Interviewer: The target is a cupin domain-containing protein from Erwinia tracheiphila: MKIPMSEINLSLDGIKMLVPMLGLEKLGTNIGVSKFSVDKNTCTPVDVHDDHEIWFIHEGEGLLTLDGEDKIARMGDFLYFKPNSKHTILNTSSSQLCIISIWWINA

The starting nanobody, numbered sequentially along its chain, is: QVQLVESGGGLVQVGGSLRLSCVVSGSLADLFSRGWYRQAPGKRREMVADISSGGIAFYAGSVKGRFTISRDNAKKTSYLQMNNVKPEDTGVYYCRLRAPFTYWGQGTQVTVSS

Predicted structure:
Amino acid sequence: MKIPMSEINLSLDGIKMLVPMLGLEKLGTNIGVSKFSVDKNTCTPVDVHDDHEIWFIHEGEGLLTLDGEDKIARMGDFLYFKPNSKHTILNTSSSQLCIISIWWINA
Amino acid sequence: QVQLVESGGGLVQVGGSLRLSCVVSGSLADLFSRGWYRQAPGKRREMVADISSGGIAFYAGSVKGRFTISRDNAKKTSYLQMNNVKPEDTGVYYCRLRAPFTYWGQGTQVTVSS
């Protein structure tokens, strides 16, 4: 079954987010899912949280800064962010950078 | 822009009760989980409770059975009911919105006194 998705704007210039219309709580966990796109020459907010998080680079590429170290992230990459890691990505390409994000909190 | 405003903090006696509120501005904030975190002096901010958009709650072991998180989506508000408070519950309490990125309130002080 397809999960209904809605586009949202949380006042982040150059970033568009798709989020589930329905909670995924029937999975028995506090799992979040989103798909977001980043315009060229745009950087995501620097984010830090105690959630575990995976990014899948669905389209495009960018410069990931993870705990102060830079890495190239490319289409097809899976990136894992351990709790309290500091992460942000800059879209260094000429097209959209599209990322699928999954996060969860251990109980 | 998303803004989170906590209220309800203050002084409470050991064994007493206090209710914290967090109002979230911004459309579609109802689609995201809301949380409460706390930070004691010299310590890292720690999770207290989290509630999904559908109302499923998670608690830290140290508060389970004493604190209750709830939400009222019509009022765009989450609540933390603190019962049977202990001295170790003293700290600054922050509400959290976990969208694709993390948003925090400014914090509200809770002080537990004997």
């Amino acid at each position: 079954m397809k999960i209904p998705m809605s586009e949202i704007n949380l006042s982040l210039d150059g970033i568009k987010m798709l989020v589930p219309m329905l909670g995924l709580e029937k999975l028995g966990t506090n799992i979040g899912v989103s798909k977001f796109s980043v315009d060229k020459n745009t950087c995501t907010p620097v984010d830090v949280h105690d959630d575990h998080e995976i990014w899948f680079i669905h389209e495009g590429e960018g410069l990931l800064t993870l705990d102060g170290e830079d890495k190239i992230a490319r289409m097809g990459d899976f990136l894992y962010f351990k709790p309290n890691s500091k992460h942000t990505i800059l879209n260094t390409s000429s097209s959209q950078l599209c990322i699928i994000s999954i996060w969860w909190i251990n109980a | 822009q998303v803004q989170l405003v906590e209220s309800g903090g203050g002084l409470v006696q050991v064994g007493g009760s206090l209710r914290l509120s967090c109002v979230v501005s911004g459309s579609l904030a109802d689609l995201f989980s809301r949380g409460w975190y706390r930070q004691a002096p010299g310590k890292r901010r720690e999770m207290v409770a989290d509630i999904s958009s559908g109302g499923i709650a998670f608690y830290a072991g140290s508060v389970k059975g004493r604190f209750t998180i709830s939400r009222d989506n019509a009022k765009k508000t989450s609540y933390l009911q603190m019962n049977n408070v202990k001295p170790e519950d003293t700290g600054v309490y922050y509400c959290r919105l976990r969208a694709p990125f993390t948003y925090w309130g400014q914090g509200t002080q809770v002080t537990v006194s004997s």

Designer: Every structure and binding effect here is computed, and none is measured.

Interviewer: Does binding get worse or better with p.Ile56Val and p.Pro100Ala in the nanobody?

Designer: Most likely neither, so the starting design remains the current lead. In CDR2, the shorter valine only grazes the target's Glu25. In CDR3, alanine keeps the target's Met17 and exchanges Val19 and Ser34 for Phe36.

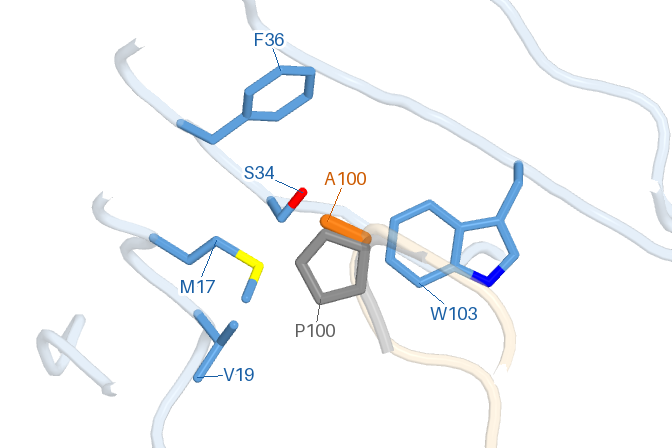
The p.Pro100Ala change by the target's Met17, Val19, Ser34 and Phe36, with the old side chain gray, the new one orange and target residues blue. In every panel, a dashed line is a polar contact in that particular model; only those that persist from model to model count as bonds in the text.

Interviewer: Does p.Arg98Asn sacrifice binding strength?

Designer: Yes, predicted strength falls. This CDR3 arginine forms salt bridges with the target's Asp51 and Glu53, hydrogen-bonds to His49 and lies against Trp103. Asparagine probably lacks the reach and charge for that, and no reliable binding arrangement emerges.

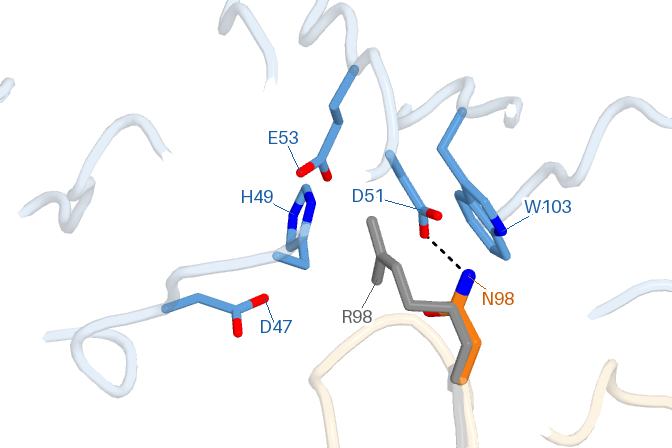
The p.Arg98Asn change with the target's His49, Asp51, Glu53 and Trp103.

Interviewer: Do p.Leu31Tyr, p.Arg96Pro and p.Phe101Leu together impair binding?

Designer: Yes, predicted binding is severely impaired, and the nanobody can't be placed with confidence. Leu31 in CDR1 makes only glancing contact, but in CDR3, Arg96 pairs with the target's Asp50 and Asp51, and Phe101 nestles among its Leu12, Met17, Phe36 and Pro45. Proline could also distort the backbone. I can't single out a cause.

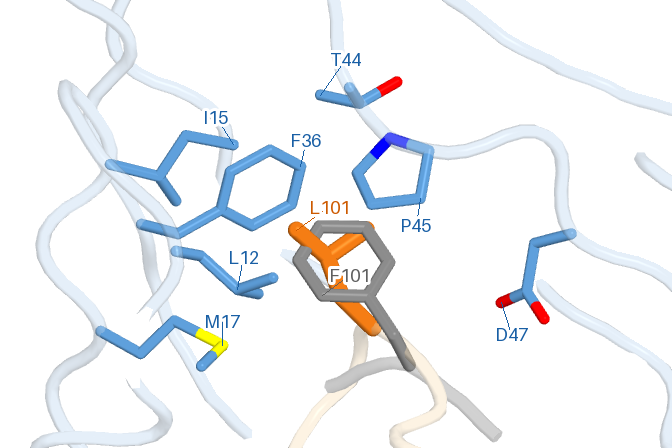
The p.Phe101Leu change among the target's Leu12, Met17, Phe36 and Pro45.

Interviewer: Does p.Phe58Asn reduce affinity?

Designer: No, predicted affinity stays about the same, and the lead stands. The CDR2 ring rests on the target's Thr29 and Asn30, while asparagine just brushes Asn30 and Ala107. The ring apparently adds little here.

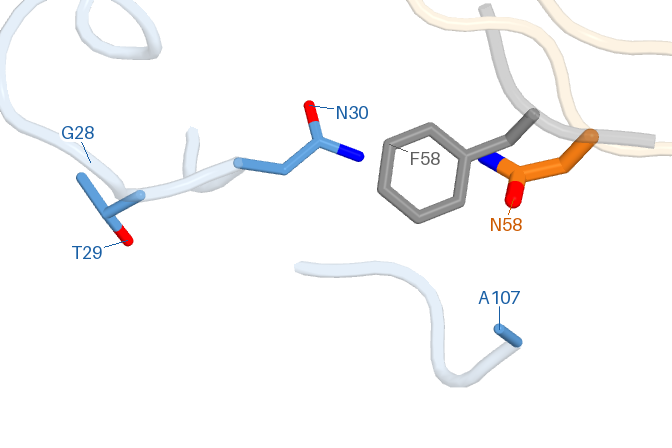
The p.Phe58Asn change near the target's Thr29, Asn30 and Ala107.

Interviewer: Is binding worse or better with p.Asp50His?

Designer: Better, most likely, and this becomes the current lead. This CDR2 position trades a hydrogen bond to the target's Asn30 for packing against Ile105. A ring plausibly suits that nonpolar neighbor, and losing a negative charge may help near an acidic surface.

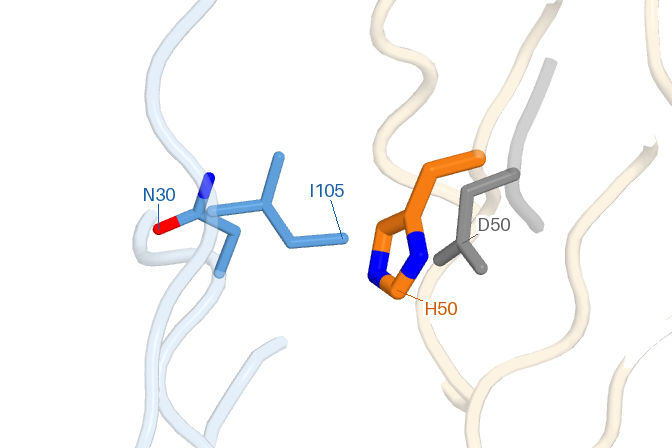
The p.Asp50His change with the target's Asn30 and Ile105.

Interviewer: Do p.Ser52Gly, p.Arg98Asn and p.Phe101Leu sacrifice strength?

Designer: Yes, the design is predicted to be weaker. Glycine in CDR2 nearly loses the target's Glu25, and Asn98 forms no salt bridges. Leu101 lies against the target's Leu10 and Leu12, giving up Met17, Phe36 and Pro45. The asparagine hurts on its own, but the others may contribute.

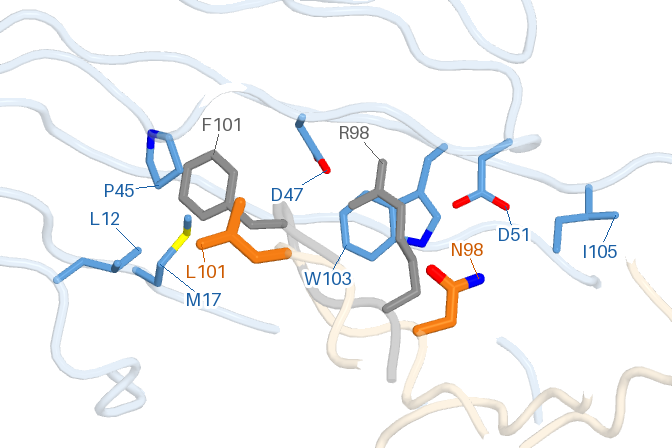
The p.Phe101Leu and p.Arg98Asn changes with the target's Leu12, Met17, Asp51 and Trp103.

Interviewer: Does p.Thr102Arg impair binding?

Designer: Yes, badly, in the prediction, which finds no dependable complex. This CDR3 threonine hydrogen-bonds to the target's Asp47 through backbone and side chain. Arginine offers a complementary charge, but is probably too long for such a close fit.

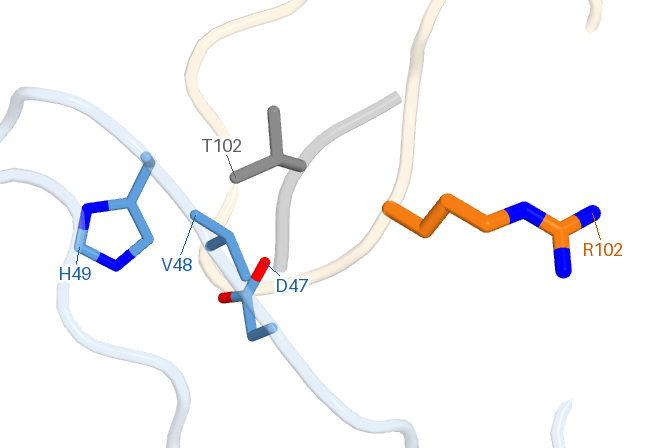
The p.Thr102Arg change beside the target's Asp47, Val48 and His49.

Interviewer: Does p.Arg96Ser reduce affinity?

Designer: No, expected affinity hardly moves, so the lead is unchanged. The salt bridges to the target's Asp50 and Asp51 vanish, along with the hydrogen bond from framework Tyr37 to that Asp50. New packing may compensate: framework Met47 meets the same aspartate, and Pro100 meets the target's Ile8.

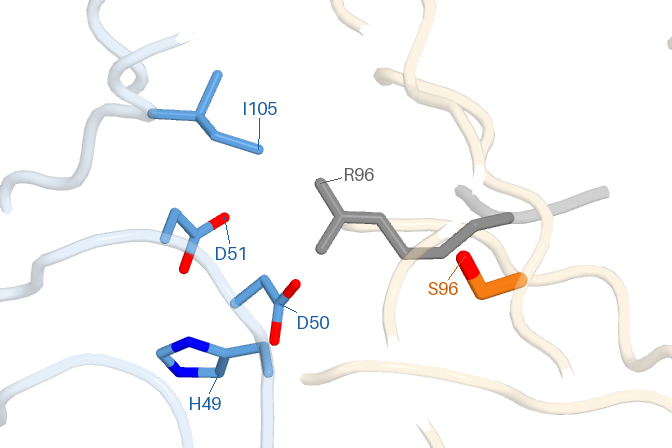
The p.Arg96Ser change near the target's Asp50 and Asp51.

Interviewer: Does binding get worse or better with p.Ile56Thr?

Designer: Most likely neither, and it isn't kept. In the current lead, isoleucine only skims the target's Glu25, and threonine does likewise, so its hydroxyl seems to gain nothing.

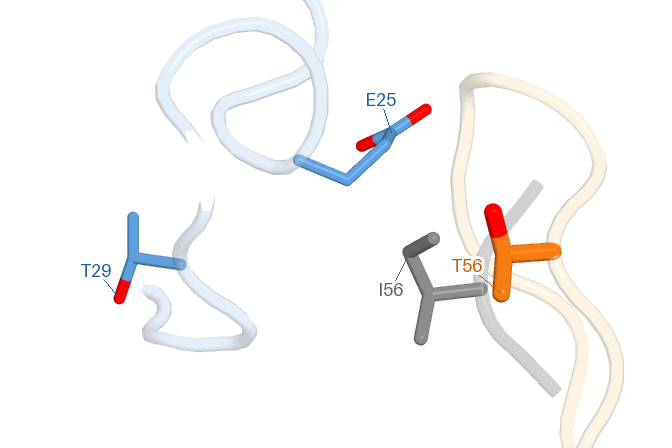
The p.Ile56Thr change near the target's Glu25 and Thr29.

Interviewer: Does p.Arg98Trp sacrifice strength?

Designer: Yes, modelled strength drops. Tryptophan hydrogen-bonds to the target's Asp51 and lies against Trp103 and Ile105, but the salt bridges and the bond to His49 go. Our Phe101 also loses the target's Asp47. Bulk seems a poor substitute for positive charge.

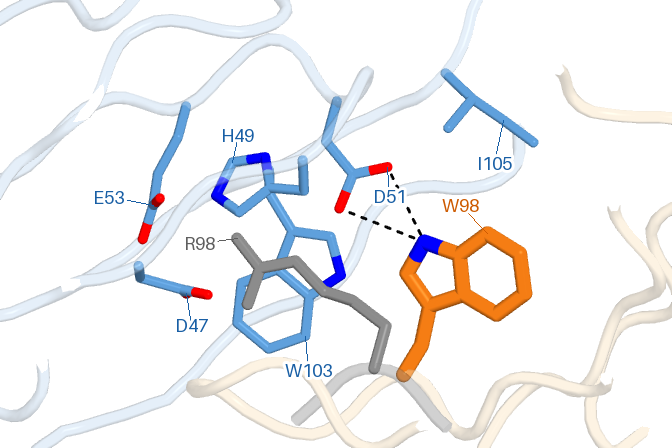
The p.Arg98Trp change with the target's His49, Asp51, Glu53, Trp103 and Ile105.

Interviewer: Do p.Leu31Gln, p.Arg98Trp and p.Ala99Leu impair binding?

Designer: Yes, predicted binding suffers. Gln31 adds a hydrogen bond to the backbone of the target's Met21, Leu99 in CDR3 reaches its Ile8, and our Ser33 bonds to its Glu25. These gains apparently don't repay the loss of Arg98's salt bridges.

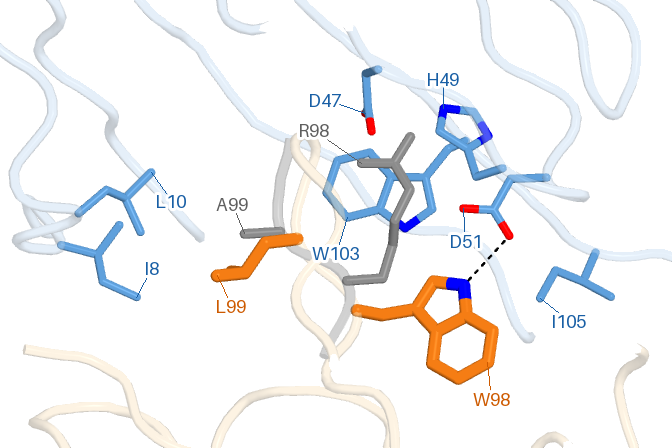
The p.Arg98Trp and p.Ala99Leu changes with the target's Ile8, Asp51, Trp103 and Ile105.

Interviewer: Do p.Gly54Lys and p.Phe101Tyr reduce affinity?

Designer: Yes, computed affinity falls sharply. The CDR2 lysine touches the target's Gly23 and Glu25 without forming a salt bridge. Tyr101 picks up the target's Leu10 but loses Met17, Phe36 and Thr44. Its hydroxyl may fit poorly in that largely nonpolar pocket, though the lysine could share the blame.

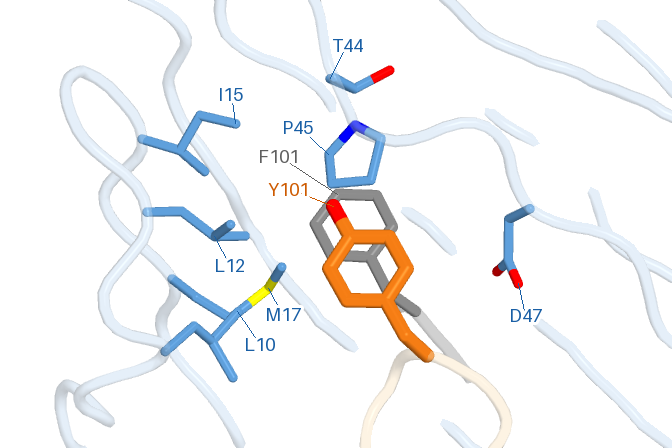
The p.Phe101Tyr change among the target's Leu10, Leu12, Met17, Thr44 and Pro45.

Interviewer: Is binding worse or better with p.Ile56Met and p.Ala99Gly?

Designer: Better, most likely, making this the current lead. The longer methionine settles against the target's Glu25, while glycine makes only faint contact with its Trp103. Our Phe101 gains the target's Ile15 and loses Asp47, and our Thr102 meets its His49. Glycine may let CDR3 adjust, but I can't apportion the credit.

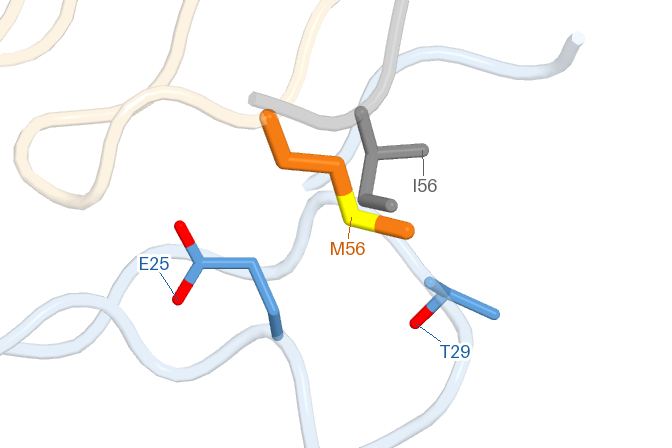
The p.Ile56Met change by the target's Glu25 and Thr29.

Interviewer: Do p.Arg98Ser, p.Phe101Tyr and p.Thr102His sacrifice strength?

Designer: Yes, the predicted loss is large, with no credible docking. The design alters the residues behind the salt bridges to the target's Asp51 and Glu53, the packing around Met17 and Phe36, and the hydrogen bonds to Asp47. Any of them could be responsible.

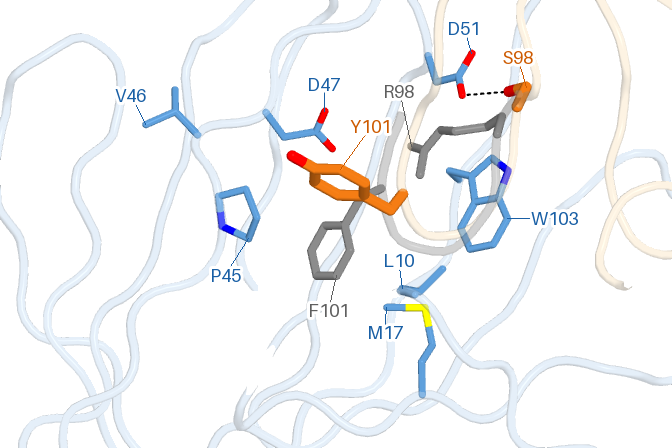
The p.Phe101Tyr and p.Arg98Ser changes with the target's Met17, Pro45, Asp47, Asp51 and Trp103.

Interviewer: Do p.Phe32Leu, p.Phe58Ile and p.Pro100Ala impair binding?

Designer: No, predicted binding improves, and all three enter the current lead. Leu32 in CDR1 keeps the target's Val19, Ile58 adds Ala107 to Asn30, and Ala100 again sits on Met17 and Phe36. Our Ser33 and His50 gain the target's Trp103, although Arg96 loses its bridge to Asp50, and Arg98 and Thr102 lose packing on His49. Smaller side chains may let the surfaces fit more closely.

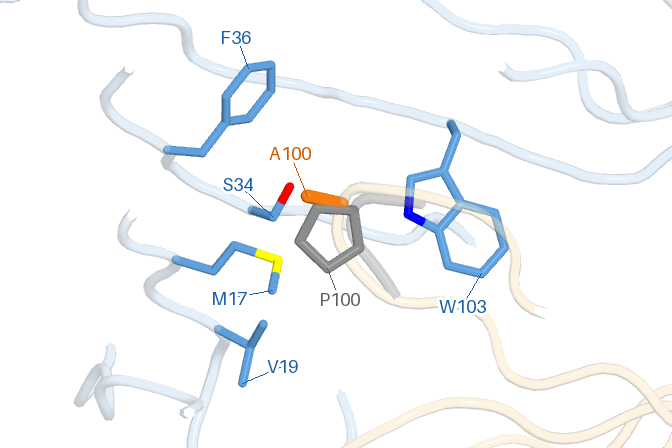
The p.Pro100Ala change with the target's Met17, Val19, Phe36 and Trp103.

Interviewer: Does p.Ile58Phe reduce affinity?

Designer: Yes, predicted affinity declines, so isoleucine stays. Restoring the ring loses the target's Ala107, even though our Arg96 regains its bridge to the target's Asp50. This isolates position 58: in this background, isoleucine appears to fit better.

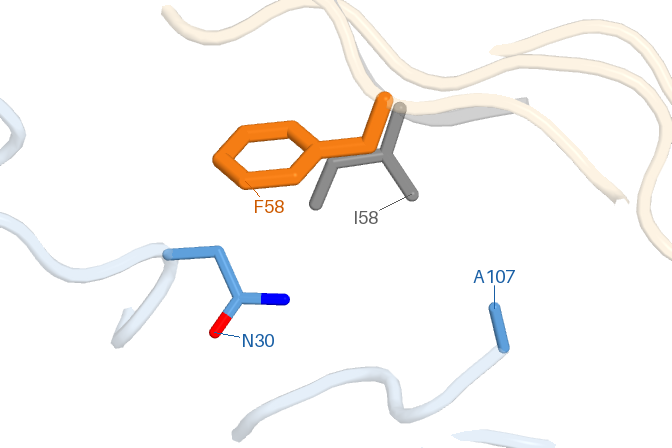
The p.Ile58Phe change beside the target's Asn30 and Ala107.

Interviewer: Does binding get worse or better with p.Arg96Ile?

Designer: Better, most likely, and it becomes the current lead. Isoleucine gives up the bridge to the target's Asp51 and makes no lasting target contact itself. However, our Tyr37 shifts its hydrogen bond to the backbone of the target's Asp50, and our Met47 packs against that aspartate and bonds to it through its own backbone. The benefit is probably indirect. Serine gives no gain in an earlier lead, so removing arginine may not be the whole explanation.

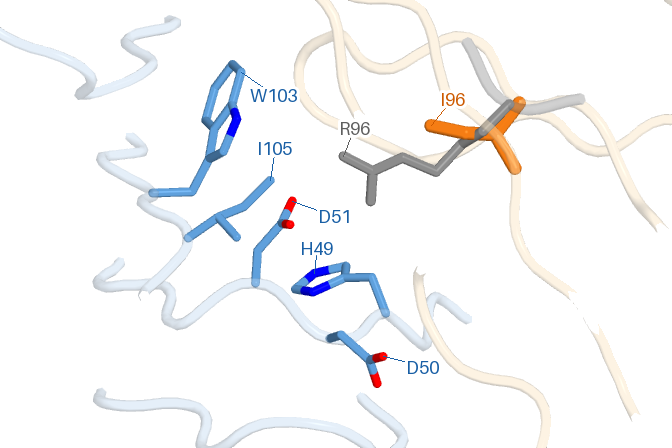
The p.Arg96Ile change near the target's His49, Asp50 and Asp51.

Interviewer: Which design is best overall?

Designer: That one, with a confidently modelled interface and far better predicted binding than the start. It carries p.Phe32Leu, p.Asp50His, p.Ile56Met, p.Phe58Ile, p.Arg96Ile, p.Ala99Gly and p.Pro100Ala.

Its sequence is: QVQLVESGGGLVQVGGSLRLSCVVSGSLADLLSRGWYRQAPGKRREMVAHISSGGMAIYAGSVKGRFTISRDNAKKTSYLQMNNVKPEDTGVYYCILRGAFTYWGQGTQVTVSS

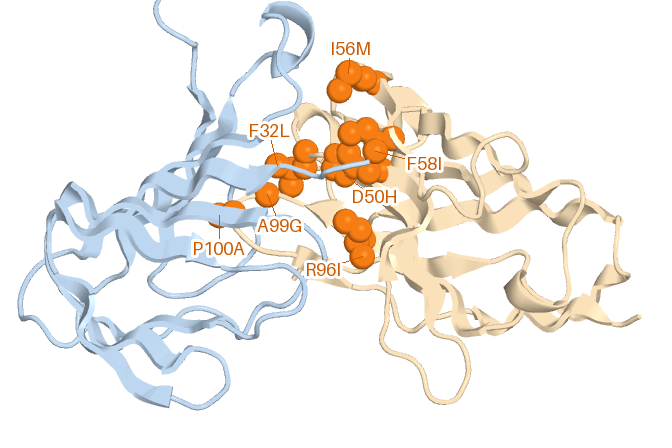
The whole final complex, with the target pale blue, the nanobody pale orange and the changed side chains as orange spheres.

Interviewer: What does this target want from a binder?

Designer: The predictions favor a CDR3 anchored by Arg98, with its long, positive reach to the target's Asp51 and Glu53; Phe101, a nonpolar ring against Met17, Phe36 and Pro45; and Thr102, a small hydrogen-bonding partner for Asp47. Every design altering these fares worse, although Phe101 never changes alone.

Around them, the predictions favor histidine at 50 against the target's Ile105, isoleucine at 58 against Ala107, and isoleucine at 96, where a salt bridge appears dispensable. Leu32, Met56 and small residues at 99 and 100 have support only in combination. They argue against neutral replacements at 98, a long side chain at 102 and, less certainly, leucine or tyrosine at 101.